Designing a nanobody against a bacterial VOC family protein

Target, a bacterial VOC family protein: MAVKPIPEGYPQVSPYLIVPDVPRLIDFLTQAFGATEIQRHEDSAGAVAHAEVRIGDSVIMMGGTTDQWPPFPGAVYVYVEDVDAAYRRALETGATSLNEPADQFYGDRCAGVKDTNGNMWFIGTRIEDLSKEEMARRNKVEMEKRAQAAAKAAPPAT

Starting nanobody, numbered sequentially like the target: QVQLQESGGGLVQPGGSLRLSCAASGSTSSILFFGWYRQAPGKQREQVATIFDSGSTYYADSVKGRFTISRDNAKNTVYLQMNSLKPEDTAVYYCNAGYNDSEGKLKDSWGQGTQVTVSS

In silico complex, binder last:
Amino acid sequence: MAVKPIPEGYPQVSPYLIVPDVPRLIDFLTQAFGATEIQRHEDSAGAVAHAEVRIGDSVIMMGGTTDQWPPFPGAVYVYVEDVDAAYRRALETGATSLNEPADQFYGDRCAGVKDTNGNMWFIGTRIEDLSKEEMARRNKVEMEKRAQAAAKAAPPAT
Amino acid sequence: QVQLQESGGGLVQPGGSLRLSCAASGSTSSILFFGWYRQAPGKQREQVATIFDSGSTYYADSVKGRFTISRDNAKNTVYLQMNSLKPEDTAVYYCNAGYNDSEGKLKDSWGQGTQVTVSS
Repeated sequence: MAVKPIPEGYPQVSPYLIVPDVPRLIDFLTQAFGATEIQRHEDSAGAVAHAEVRIGDSVIMMGGTTDQWPPFPGAVYVYVEDVDAAYRRALETGATSLNEPADQFYGDRCAGVKDTNGNMWFIGTRIEDLSKEEMARRNKVEMEKRAQAAAKAAPPAT
Repeated sequence: QVQLQESGGGLVQPGGSLRLSCAASGSTSSILFFGWYRQAPGKQREQVATIFDSGSTYYADSVKGRFTISRDNAKNTVYLQMNSLKPEDTAVYYCNAGYNDSEGKLKDSWGQGTQVTVSS
């Protein structure tokens, strides 16, 4: 019994990102999250057609764009030990900021970046474990704040 | 678990050159990338250059075309060749290594720093 249907070291679900610049994506993932390369397959011209990297217990798969496989920007949430450090490293590889690191009502310190291939990366550090009751209470307060802000910003009815 | 030792700093005239070296020791097989950072008096530390295992390199805009990062994998040593030095390059230069610990978590290691002074 040698073949495992779910290969050793792979989770059942892995994001697959289709990007114009696979080497650039690998460098971003390495510096931001400590990704390590699992596989790299090049075409005859030396371009990277397929690659896989490991981040902790997870795998990110990626492929280069072709006429049949146009770019399809993804969004991924990544938990890290230090969101401020990961955000800084992400910007250093050329990503642009979507949100600076900030504490969120749901108990994560969260930041957002867009990599040079156009994928969105939400980066979180859990800083507070909340009960379901406290989460519900905070969510209600937050939604009320947003509704009040939206009503204040709305143009007057004509 | 990764120790870094810089060398090669000093005093140089504007337009001159210096080459910094950084030797890594310890758990060097876990290193994913090296970087050079610098900190001028009263300023925050800023990235200067980064080099990955793949050989990809990245530079701050202020040093592009003047500085070159390189590495010797057999010696676990990274270099920063600094040409056309300007007074604005005066700073303490730090070697950085990004590595995964035994739990697969990304950590930084930093050298002690080496002074570079560009003055006429």

None of these binders has been made or tested; all structures and binding effects are computed predictions.

Design 1. With F52S, the predicted hold of the binder on the target loosens sharply. In the starting design, Phe52 of CDR2 lies against the target's helical residues Asp27, Thr30 and Gln31. With serine, the complex cannot be modelled reliably, plausibly because a small polar side chain leaves that surface uncovered. The starting design remains the incumbent, the best so far.

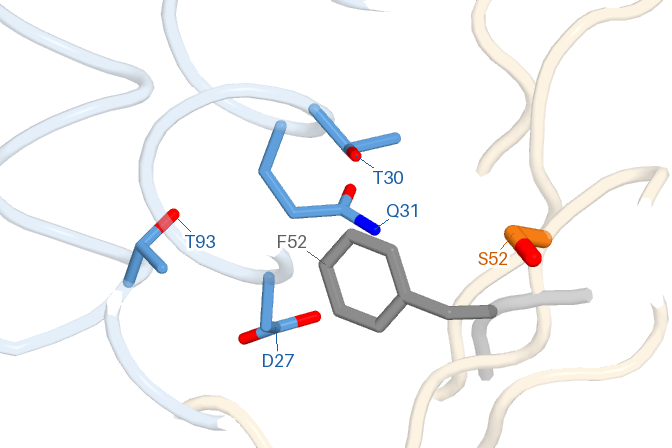
F52S near target Asp27, Thr30 and Gln31, with the old side chain gray, the new one orange and target residues blue. Only one of the repeated predictions is pictured each time, with dashes for its possible hydrogen bonds; the text goes by what most predictions agree on, which may be fewer bonds.

Design 2. Grafting F33A, F52W and L106V onto the incumbent greatly loosens its predicted grip. The binder's Phe33, in CDR1, normally touches target Thr30 and Gln31, while Leu106, in CDR3, rests on target Phe33, Gly34 and Arg89. Two hydrophobic side chains shrink as residue 52 grows, and no dependable binding geometry emerges. The loss cannot be assigned to one substitution, and all three are dropped.

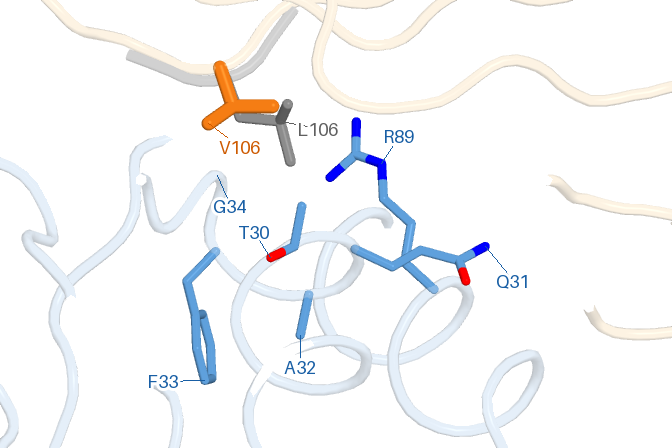
L106V, laid onto the earlier design's pose, near target Phe33, Gly34 and Arg89.

Design 3. The predicted effect of L32F on binding is strongly negative. Leu32 of CDR1 fits against target Thr30 and Gly34, where a helix gives way to a loop. With phenylalanine, the binder's placement becomes uncertain, perhaps because a rigid ring cannot sit as leucine does. Leu32 stays.

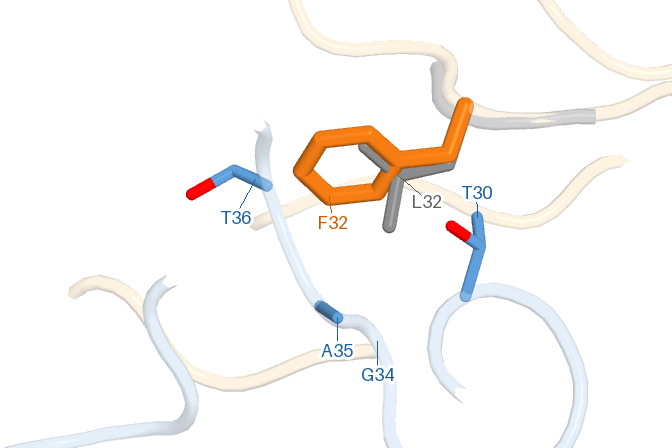
L32F, laid onto the earlier design's pose, near target Thr30 and Gly34.

Design 4. In the model, Y58R, N100Y and K107R together appear roughly neutral for binding. In CDR2, Arg58 turns tyrosine's hydrogen bond with target Asp27 into a salt bridge, but lies against the like-charged target Arg24. In CDR3, Tyr100 keeps asparagine's hydrogen bond to the backbone of target Gly34 and adds packing there, while Arg107 gives up lysine's salt bridge to target Glu81. Gains and losses may cancel, and the incumbent stands.

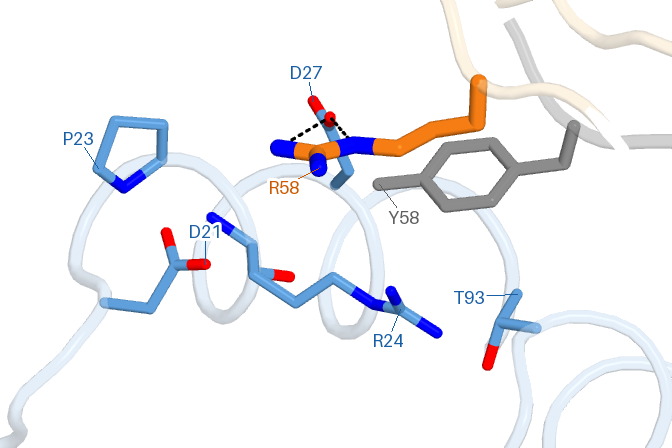
Y58R near target Arg24 and Asp27.

Design 5. With D108E, the predicted hold tightens. Asp108 of CDR3 already forms salt bridges with Arg88 and Arg89 on a target helix. Glutamate keeps both and also packs against Arg89, so its extra methylene probably improves the fit while preserving the charge pairing. This design becomes the incumbent.

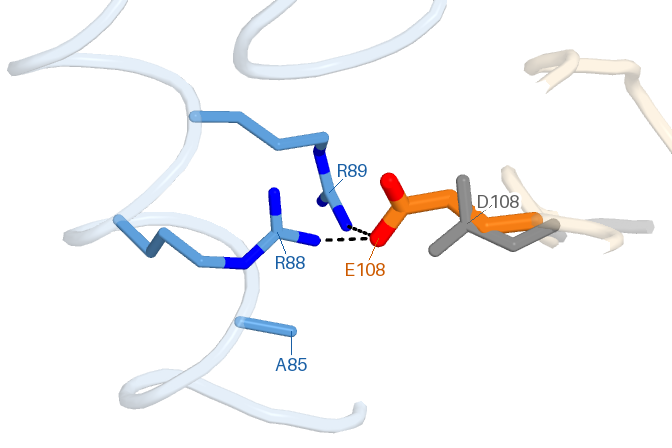
D108E near target Arg88 and Arg89.

Design 6. Grafting F52L onto the incumbent improves its predicted grip. Leucine still covers target Asp27 and Thr30 but no longer reaches Gln31. Around it, the binder's Ser54 and Tyr58 gain hydrogen bonds to target Asp27 and Arg24, respectively. The binder's Phe33 picks up target Arg89, though both it and Leu32 leave Thr30. Leucine may supply the hydrophobic cover that serine lacks while letting its neighbors settle closer than phenylalanine does. F52L is carried forward.

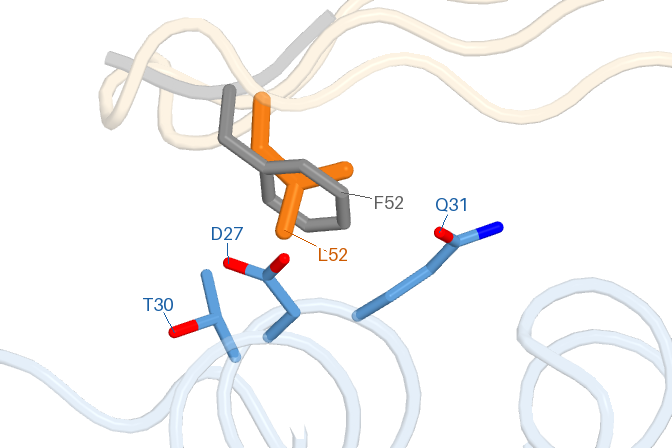
F52L near target Asp27, Thr30 and Gln31.

Design 7. The combined effect of D53R, Y58R and K105F on predicted binding is positive. Residue 53 of CDR2 has no lasting target contact before or after. Arg58 gives up tyrosine's hydrogen bonds to target Arg24 and Asp27 and instead donates to the backbone of target Glu92 and Thr93, packing against Thr93 and, despite the shared charge, Arg24. Phe105 of CDR3 leans on target Glu81, as lysine did, and the binder's Asp101 now sits close to that same acid. The new backbone bonds could explain the gain, but Y58R also belonged to the neutral design 4 and is never tried alone. All three join the incumbent.

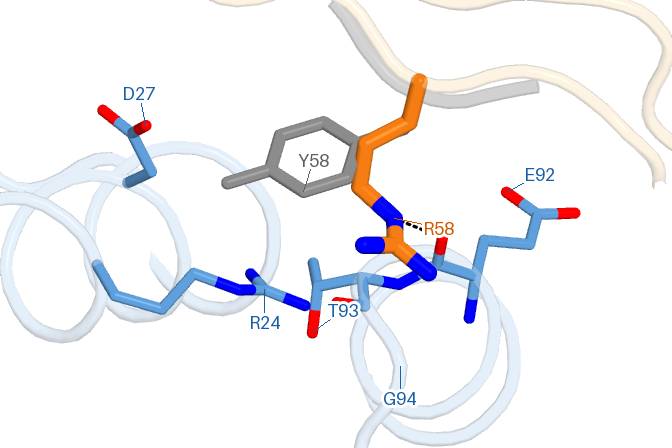
Y58R near target Arg24, Asp27, Glu92 and Thr93.

Design 8. In the model, L106W appears to compromise binding severely. Tryptophan touches the same target residues as leucine: Phe33, Gly34 and Arg89. Elsewhere, however, the binder's Arg58 loses its bond to the backbone of target Thr93, and Glu108 stops packing against target Arg89. The bulky indole may nudge the binder out of position. Leu106 is retained.

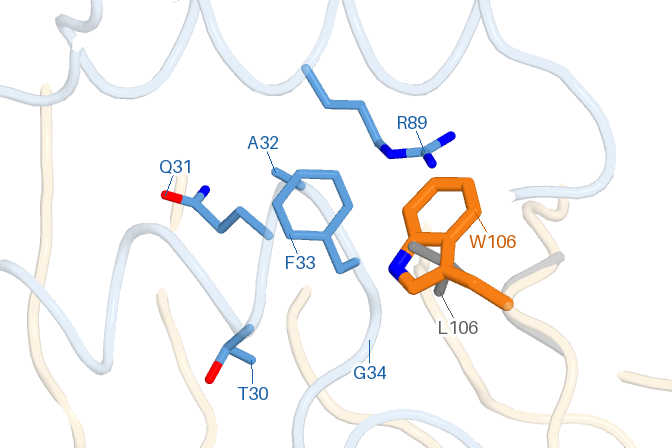
L106W near target Phe33, Gly34 and Arg89.

Design 9. With E108D, the predicted hold loosens. Aspartate preserves the salt bridges to target Arg88 and Arg89 but loses the packing against Arg89. The binder's Phe33 and Leu52 pick up target Thr30 and Gln31, respectively, without making up the difference. This reversal of design 5 supports the idea that length matters alongside charge, and Glu108 stays.

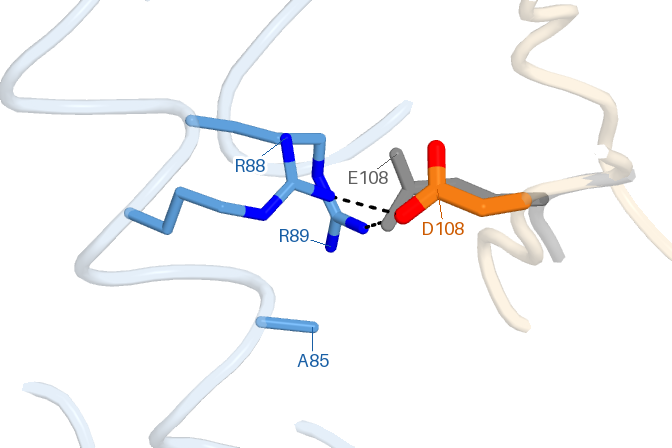
E108D near target Arg88 and Arg89.

Design 10. Grafting L32D onto the incumbent greatly weakens its predicted grip. Aspartate touches target Gly34 just as leucine does, so the contacts alone do not explain the drop. One likely cost is taking a carboxylate partly out of water with no positive partner. The substitution is discarded.

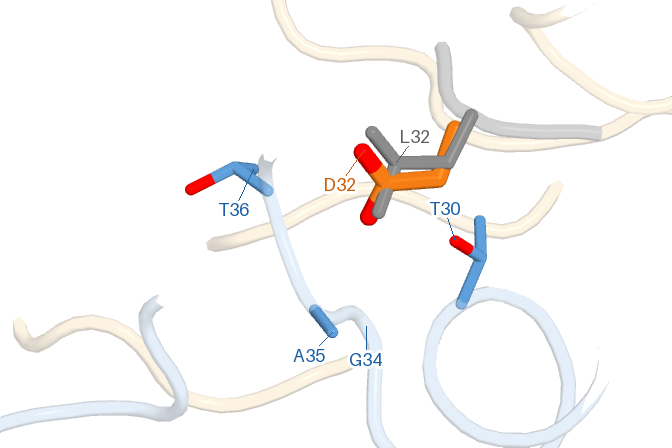
L32D near target Thr30 and Gly34.

Design 11. The predicted effect of L32Y on binding is strongly negative. Tyrosine abandons leucine's contact with target Gly34 and lies against Thr36, in the adjoining target strand. Taken with design 3, this suggests that an aromatic ring fits poorly here. The incumbent keeps Leu32.

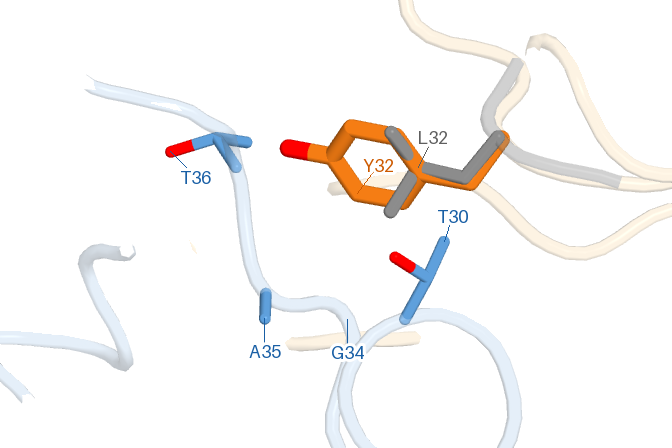
L32Y near target Gly34 and Thr36.

Design 12. By prediction, S56I appears to compromise binding badly. Ser56 of CDR2 hydrogen-bonds to target Asp27, whereas isoleucine has no hydroxyl and meets target Pro23 instead. The binder's Tyr37 and Arg58 also lose hydrogen bonds to target Arg88 and Thr93, respectively, and its framework Arg45 approaches the like-charged Arg88. Replacing a small polar anchor with a bulkier hydrophobe seems to shift the wider interface. Ser56 remains.

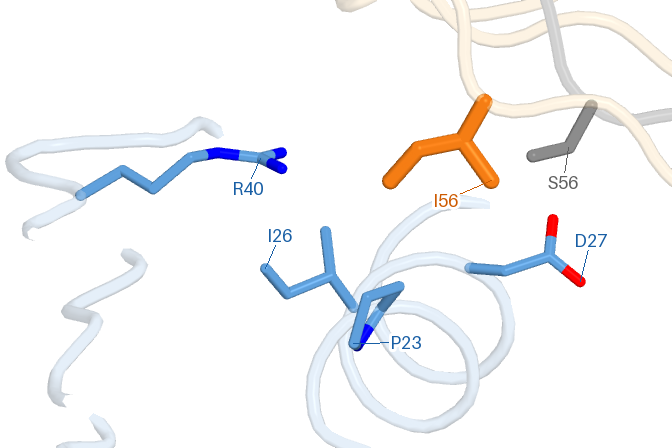
S56I near target Pro23 and Asp27.

Design 13. With L32V, S54T and N100P, the predicted hold loosens. Val32 keeps target Gly34 and adds Thr30, but Thr54 only grazes target Asp27, to which serine was hydrogen-bonded. Pro100 has no donor to replace asparagine's bond to the backbone of target Gly34, and Arg58 loses its bond to target Glu92. The missing hydrogen bonds are a plausible cause, though the three substitutions cannot be separated. None is kept.

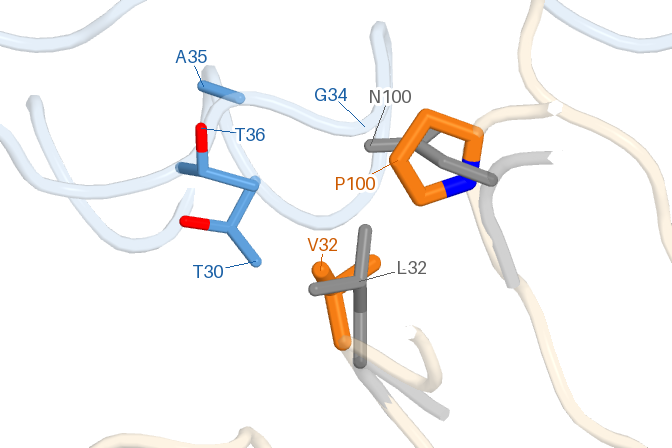
L32V and N100P near target Thr30, Gly34 and Thr36.

Design 14. Grafting F33Y, F105Y and E108S onto the incumbent loosens its predicted grip drastically. The binder's Tyr33 keeps target Gln31 but trades Arg89 for Thr30, while Tyr105 stays against target Glu81. Ser108 forfeits both salt bridges to the target's arginine pair. Hydrogen bonds also disappear from the binder's Tyr37 to target Arg88 and Glu92, and from Ser56 to target Asp27. Losing the acid at 108 is a reasonable but unproven suspect, and the incumbent is unchanged.

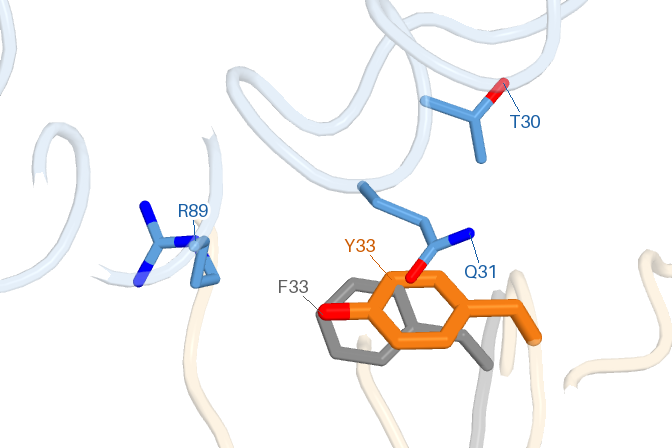
F33Y near target Thr30, Gln31 and Arg89.

Design 15. The joint effect of L52H, F105Y and L106Y on predicted binding is strongly negative. No trustworthy arrangement of the complex emerges, so the new contacts are unknown. Histidine brings polarity to leucine's place against target Asp27 and Thr30, Tyr105 adds a hydroxyl to the ring that touched target Glu81, and Tyr106 adds bulk where tryptophan fared poorly. Any of these could contribute, and all are dropped.

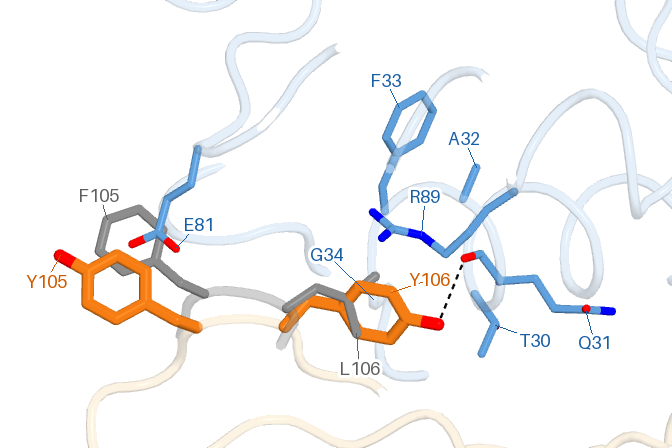
L106Y and F105Y near target Phe33, Gly34, Glu81 and Arg89.

The best overall is design 7, which carries F52L, D53R, Y58R, K105F and D108E. Its interface is modelled with confidence, and it is predicted to bind far better than the starting nanobody.

Final sequence: QVQLQESGGGLVQPGGSLRLSCAASGSTSSILFFGWYRQAPGKQREQVATILRSGSTRYADSVKGRFTISRDNAKNTVYLQMNSLKPEDTAVYYCNAGYNDSEGFLKESWGQGTQVTVSS

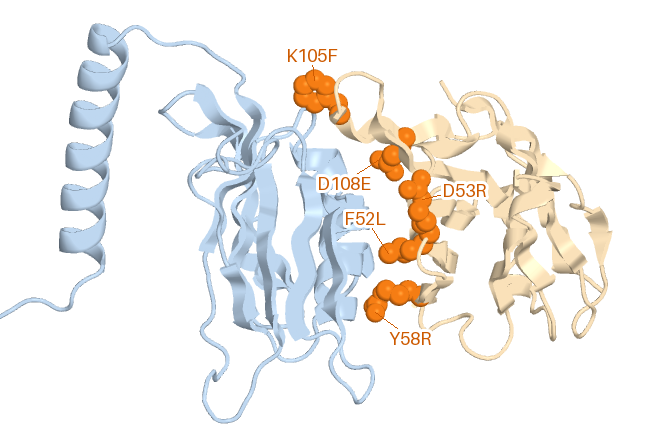
The whole final complex, with the target pale blue, the binder pale orange and side chains that differ from the start as orange spheres.

Against this target, the predictions favor medium-sized aliphatic side chains at three binder positions: Leu52 against target Asp27 and Thr30, Leu32 against Gly34, and Leu106 against Phe33, Gly34 and Arg89. They also favor an acid at 108, preferably glutamate, for target Arg88 and Arg89, and a small hydrogen-bond donor, serine, at 56 for target Asp27.

Other parts of the favored interface are not tested individually. The binder's Phe33 covers target Gln31 and Arg89, framework Tyr37 bonds to Arg88 and Glu92, and Ser54 bonds to Asp27. Arg58 and Asn100 donate hydrogen bonds to the target backbone, while Phe105 and Lys107 meet target Glu81.

The predictions argue against an aromatic ring or aspartate at binder position 32, serine at 52, isoleucine at 56 and tryptophan at 106. More tentatively, they discourage removing the charge at 108 or the hydrogen bonds at 54 and 100.